# Fitting a helical minibinder to TsaE

A tryptophan stands out from one helix of our target, with a tyrosine and a phenylalanine close by. Together they offer a broad aromatic surface, and further along the site lies a loop rich in charged residues. The target is TsaE, a tRNA threonylcarbamoyladenosine biosynthesis protein from the Patescibacteria group, and our sequence may represent one domain of it.

Here is the target: MRLKIIAGLEFGNRKSIWYYLFMDVVTKTIEETKKVAEKFLAELLSRKDEATLVALSGDLGSGKTTFVQQCAKIFGIESKVTSPTFVIMKKYPIPEFSKRSNLNALRFFVHIDAYRLKSGEELLKLNWQELISDPQNLIFIEWPENVMSVMTQNALQISFKSLDETKRRIVL

And here is the starting minibinder, 78 residues long: QMTLADVEKELKKLFKRLKKGENLEKLLEELMELYEDQEEIGKEAGGGPIDDFVDDYQKIRKEMKKFFRQLMEKLEKQ

Predicted structure:
Amino acid sequence: MRLKIIAGLEFGNRKSIWYYLFMDVVTKTIEETKKVAEKFLAELLSRKDEATLVALSGDLGSGKTTFVQQCAKIFGIESKVTSPTFVIMKKYPIPEFSKRSNLNALRFFVHIDAYRLKSGEELLKLNWQELISDPQNLIFIEWPENVMSVMTQNALQISFKSLDETKRRIVL
Amino acid sequence: QMTLADVEKELKKLFKRLKKGENLEKLLEELMELYEDQEEIGKEAGGGPIDDFVDDYQKIRKEMKKFFRQLMEKLEKQ
Repeated sequence: MRLKIIAGLEFGNRKSIWYYLFMDVVTKTIEETKKVAEKFLAELLSRKDEATLVALSGDLGSGKTTFVQQCAKIFGIESKVTSPTFVIMKKYPIPEFSKRSNLNALRFFVHIDAYRLKSGEELLKLNWQELISDPQNLIFIEWPENVMSVMTQNALQISFKSLDETKRRIVL
Repeated sequence: QMTLADVEKELKKLFKRLKKGENLEKLLEELMELYEDQEEIGKEAGGGPIDDFVDDYQKIRKEMKKFFRQLMEKLEKQ
């Protein structure tokens, strides 16, 4: 049964539900971040001729890595997902039992942290062209502004902002 | 039955009605229905649709979010 109640069709006092539906959300907890990640992945379409690229912008501590961790957990990739700040890139196989019919062509979850990179040329040295051309790859990249020259026009943009010690704004 | 082109056409009508000053809460309700209609189109496409479809799908989603923000700006000023 579709949960029309979650759609927040009750106007007036349900502004947070509307913002959630249109993916401009203030989160206070990891569980709320998980709900944002669930909606994002449920609506995502994989591509036929190239990787799906998700660019995560925001300051340190703004929730980027947490969002990637929740996406990985939703795919059934266990708690090994940590920010690859020092190794730059980690590639995880997506379990065959993933129940995401909209993403069933995906085989690899790729997490890149460009914080330490100075230009897109450093990604090119890591076989970026092979990586981005493979439609089996779902790529999450943190700090895309450091590698702008290799970001594709079709990259999905997610912005993160820390509002206080616990609150984050996530805009997709 | 409904196609991405149908969704885009209806969204353009919503933009015109917003500029004409129609009831904001009714427009929001209609936007939410249109969003759900597009969600079903995406589910029916399944994994691996051609890239042009994905581009159009994402473009329309982006326009819906733009409409939502404009609508909420007006609603919050009331």

Every structure and outcome here comes from computation, with no affinity ever measured.

At the start, the binder's second and third helices meet the aromatic surface at target W18, Y19 and F22. The third helix also runs past target L45 and the charged stretch from R47 to E50. Each candidate makes one or two substitutions in the binder and is compared with the working design, the best we have at that point.

## 1. Binder position 31

If L31→A is tested, it is predicted to come out behind the working design. The leucine, in the second helix, rests against target F22, while alanine makes no lasting contact. The binder shifts, and its M32 and Y35 leave F22 too, which suggests that the leucine helps seat this whole helix. We keep it.

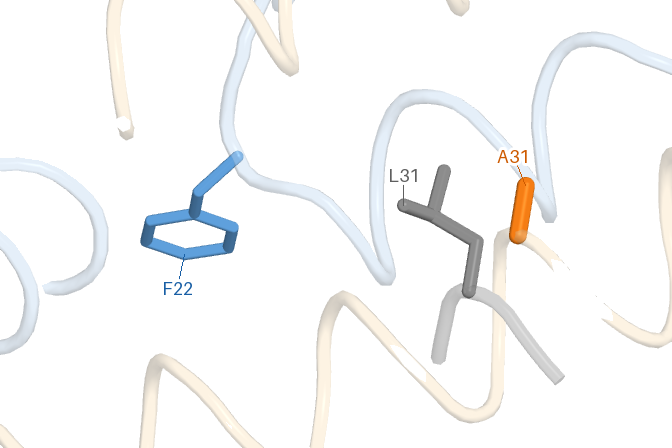
L31→A beside target F22, with the old side chain in gray, the new one in orange and target residues in blue. The close-ups each come from a single predicted structure, whose polar contacts are dashed; the description keeps to bonds found in a majority of the models.

## 2. Binder positions 25 and 39

Next we modify the second helix through E25→D and E39→Y, and predicted affinity falls sharply. Binder E25 has no steady partner, and binder E39 sits near the like charge of target E43. The candidate has no reliable modelled placement, so the contacts cannot tell us why it suffers. Both glutamates stay.

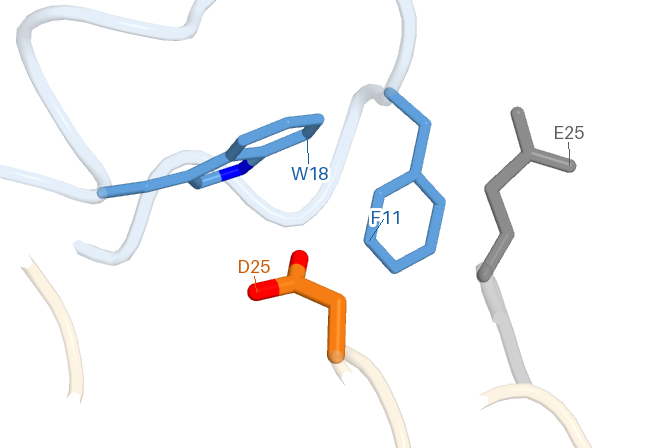
E25→D near target F11 and W18, with the candidate laid onto the earlier design's pose.

## 3. Binder positions 47 and 51

G47→T with D51→H is a large predicted loss for binding. The loop glycine only grazes the target. The aspartate, in the third helix, forms a salt bridge with target R47 and hydrogen bonds to the backbone of target K48 and D49. Losing that network is a plausible cause, but with two substitutions and no dependable pose, we cannot assign blame. We discard the pair.

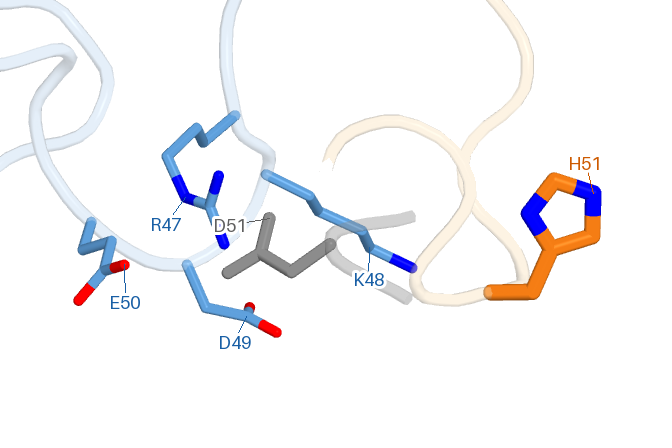
D51→H beside target R47, K48, D49 and E50, with the candidate overlaid on the earlier design's pose.

## 4. Binder position 51

With D51→N alone, the binder's hold is expected to loosen. Asparagine is about the size of aspartate but neutral. It keeps the bond to the target's K48 backbone, while losing the one to D49 and the salt bridge with R47. The aspartate's interactions apparently outweigh its closeness to the acidic target residues D49 and E50, so it stays.

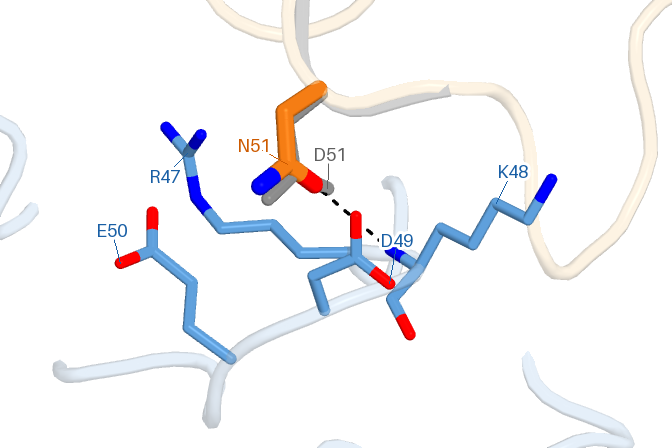
D51→N beside target R47, K48, D49 and E50.

## 5. Binder positions 28 and 68

If we test L28→P and F68→L together, the predictions put them far behind. Binder L28 lies against target W18, and binder F68, in the third helix, spans target W18, Y19 and F22. Afterward, the proline merely brushes target I17, the new leucine meets target I17, W18 and L21, and the second helix slips off target F22. Proline disrupts helices and leucine covers less surface than phenylalanine, so either could be responsible. Neither is kept.

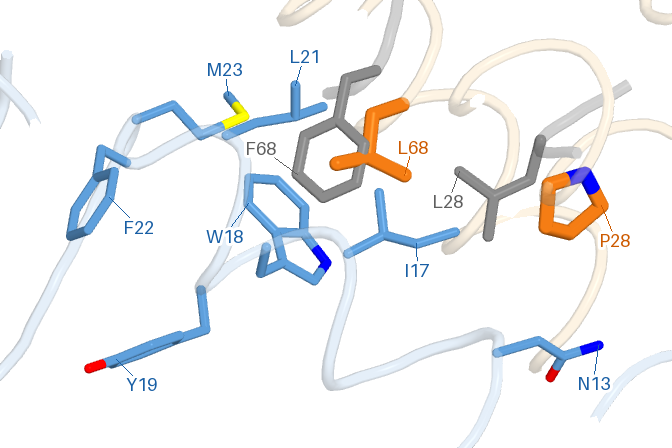
F68→L and L28→P among target residues including I17, W18, Y19, L21 and F22.

## 6. Binder positions 25 and 57

Through E25→W and Y57→I, computed affinity drops steeply. Binder E25 has no regular contact to lose, whereas Y57, in the third helix, leans on target L45. The shorter, branched isoleucine might cover that leucine poorly, but no trustworthy pose emerges to separate this from the tryptophan's effect. The working design stands.

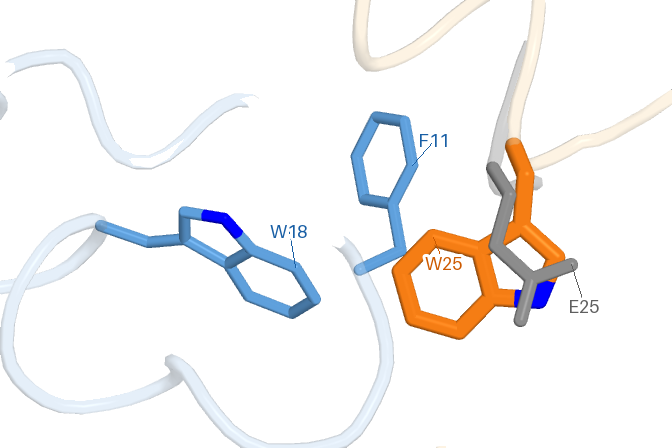
E25→W near target F11 and W18, with the candidate superimposed on the earlier design's pose.

## 7. Binder position 42

G42→V is a predicted loss for binding. This glycine in the second helix hardly reaches target L45, while valine settles against it, and new hydrogen bonds appear elsewhere. The contacts don't explain the loss, and they remind us that a busier interface need not be a better one. We retain glycine.

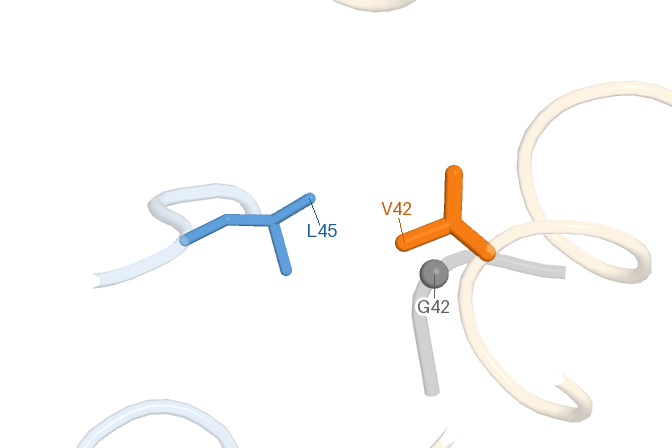
G42→V next to target L45.

## 8. Binder positions 47 and 48

Provided G47→A and G48→A are present, the modelled hold tightens. Both lie in the loop leading into the third helix. Position 47 still skims target S46, S101, N102 and N104, now adding A105, and position 48 keeps its backbone hydrogen bond to target S46. With contacts so similar, the benefit may come from stiffening the loop, since alanine allows fewer backbone shapes than glycine. The pair enters the working design.

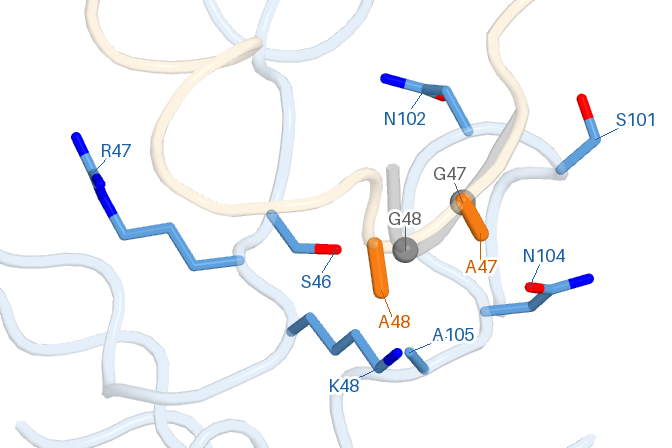
G47→A and G48→A near target S46, R47, K48, S101, N102, N104 and A105.

## 9. Binder position 55

If D55→N is tested, it should come out about level in predicted binding. In the third helix, a salt bridge with target R47 gives way to hydrogen bonds with target R47 and N154. These may compensate, making charge less important here than at binder position 51. With no clear gain, we keep the aspartate.

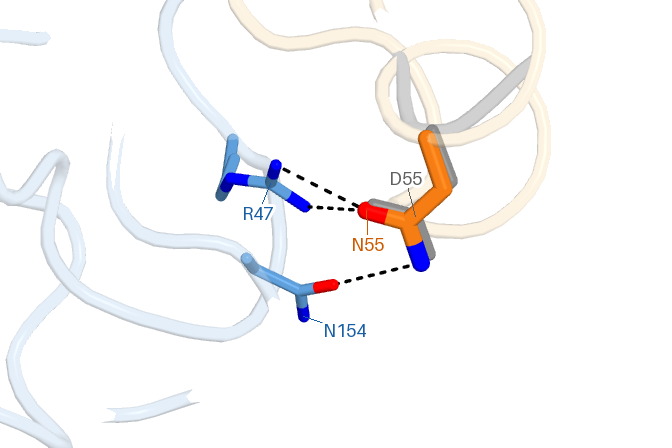
D55→N with target R47 and N154.

## 10. Binder positions 54 and 68

We now alter the third helix through V54→Q and F68→W, and predicted affinity falls a long way. The valine nestles against target L45 and R47, and the phenylalanine covers the aromatic surface. Glutamine brings polarity to a greasy contact and tryptophan needs more room, but without a credible pose these remain guesses. Both are dropped.

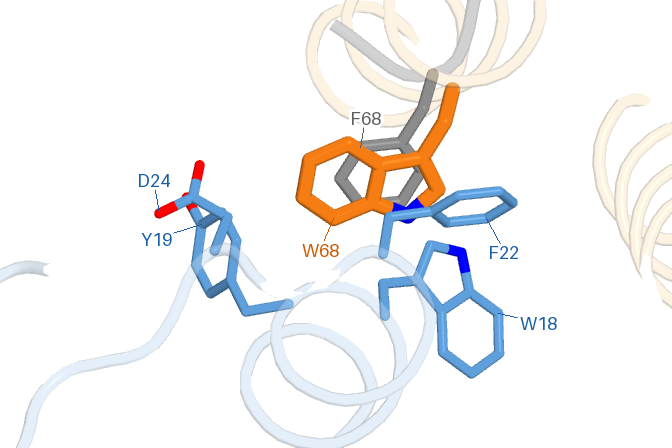
F68→W with target W18, Y19, F22 and D24.

## 11. Binder position 51

D51→N, now alongside the two loop alanines, is a computed loss for binding. Asparagine still touches target R47 and bonds to target E50, but it gives up the backbone bonds to target K48 and D49. The aspartate shows no steady salt bridge in this working design, so its grip on the loop backbone may be what counts. It stays.

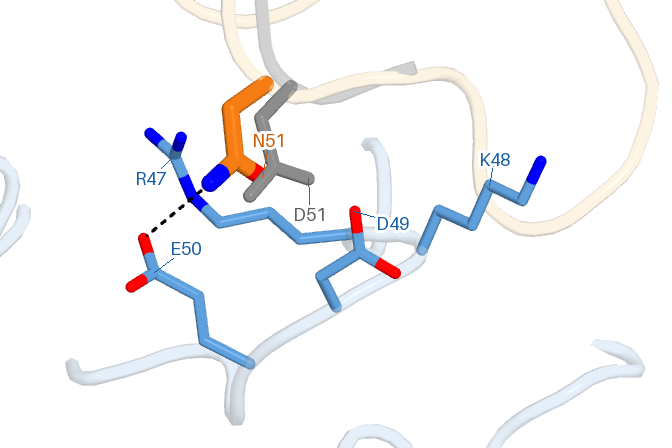
D51→N against target R47, K48, D49 and E50.

## 12. Binder positions 28 and 78

With L28→A and Q78→N in place, the hold is predicted to weaken. Alanine loses the leucine's contact with target W18 and only grazes target I5. Neither residue at the binder's last position engages the target steadily, so the lost packing is the likelier cause, though it isn't tested alone. We keep neither substitution.

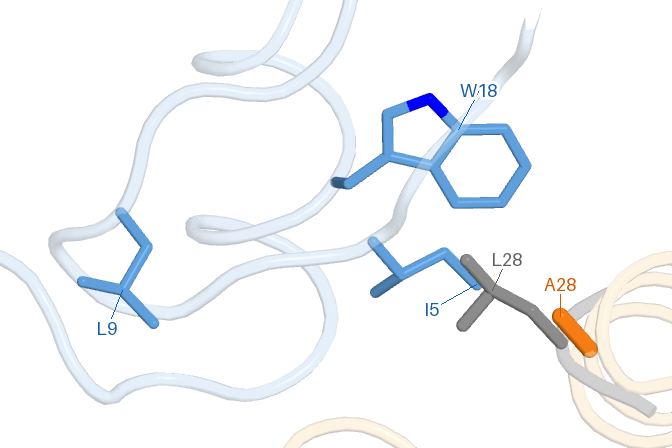
L28→A near target I5, L9 and W18.

## 13. Binder positions 25 and 39

If E25→Y and E39→L are tested, they are predicted to come out ahead. Where glutamate scarcely reached target I6, tyrosine lies against target W18. Leucine packs against target E43, removing a clash of like charges, and elsewhere binder R69 gains a salt bridge with target D24. Added aromatic packing and reduced repulsion could both help, and we cannot divide the credit. Both go into the working design.

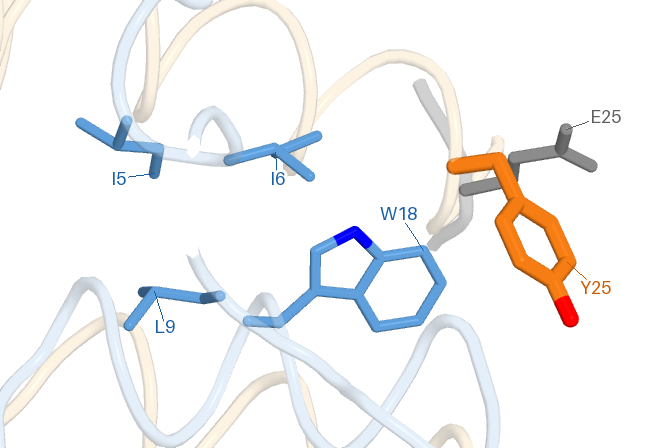
E25→Y near target I5, I6, L9 and W18.

## 14. Binder position 69

Through R69→E we reverse a charge in the third helix, and expected affinity falls. The salt bridge with target D24 disappears, glutamate finds no stable partner, and binder K65 stops packing against target L172. The target's aspartate appears to favor a positive neighbor, so arginine stays.

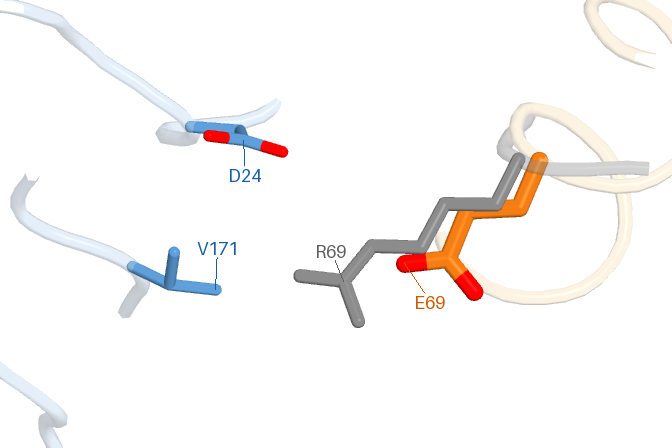
R69→E near target D24 and V171.

## 15. Binder position 32

M32→I is a predicted gain for binding. In the working design, this second-helix methionine touches target L21, while isoleucine meets both L21 and F22. A compact, less flexible hydrophobic side chain probably fits this patch more snugly. We carry it forward.

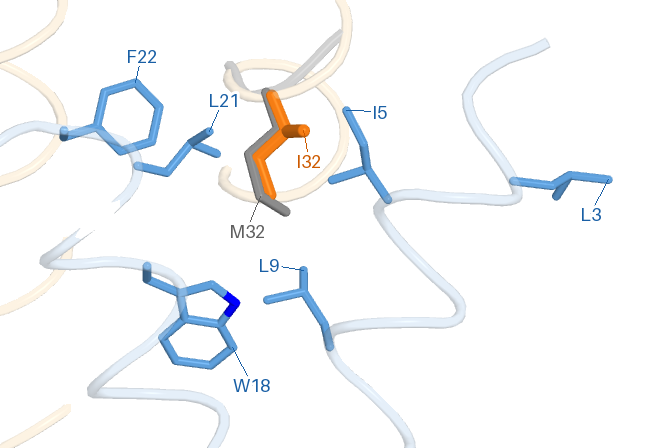
M32→I among target L3, I5, L9, W18, L21 and F22.

## 16. Binder positions 29 and 51

Provided E29→D and D51→N are present, the modelled hold loosens greatly. Position 29, in the second helix, has no steady contact either way. Asparagine bonds to target R47 but loses the backbone of target K48 and D49, and binder A48 lets go of target S46. This fits the earlier asparagine results, although E29→D may add to the damage. We discard both.

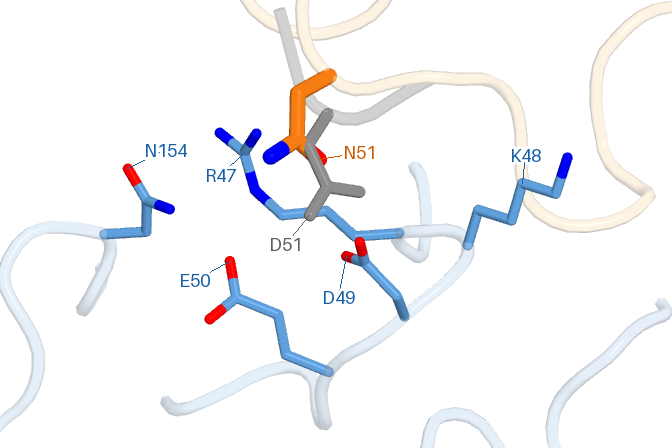
D51→N with target R47, K48, D49, E50 and N154.

## 17. Binder position 54

If V54→F is tested, it is predicted to land far behind. Valine fits against target L45 and R47, while the phenylalanine candidate finds no convincing placement. Since this substitution comes alone, we can infer that being hydrophobic is not enough here, probably because space is tight. Valine stays.

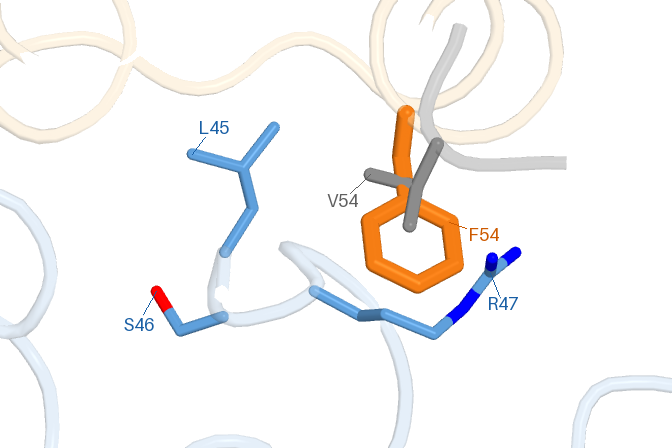
V54→F with target L45, S46 and R47.

## What this target wants

The best design carries E25→Y, M32→I, E39→L, G47→A and G48→A. Its interface is modelled with confidence, and its predicted binding is far better than the start's.

Here is its sequence: QMTLADVEKELKKLFKRLKKGENLYKLLEELIELYEDQLEIGKEAGAAPIDDFVDDYQKIRKEMKKFFRQLMEKLEKQ

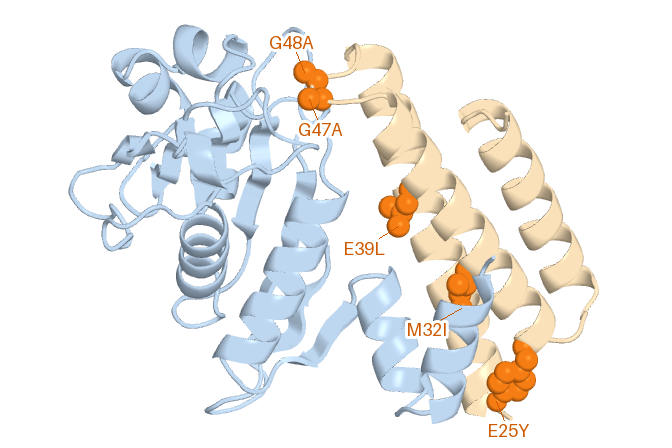
The whole final complex, with the target in pale blue, the binder in pale orange and side chains that differ from the start as orange spheres.

The predictions favor broad hydrophobic cover of target W18, Y19, L21 and F22, supplied by binder Y25, L28, L31, I32, Y35, F68 and M72. The single substitutions at 31 and 32 give the clearest evidence. Around target L45, they favor a compact valine at binder position 54, flanked by F53 and Y57.

At the target's charged loop, they favor aspartate at binder position 51, accept aspartate or asparagine at 55, and prefer the alanine pair at 47 and 48. They also favor arginine at 69 facing target D24 and, together with Y25, leucine at 39 beside target E43.

By these predictions, we should avoid trimming the leucines on the aromatic surface, neutralizing binder D51, making position 69 acidic, or crowding target L45 with valine at 42 or phenylalanine at 54.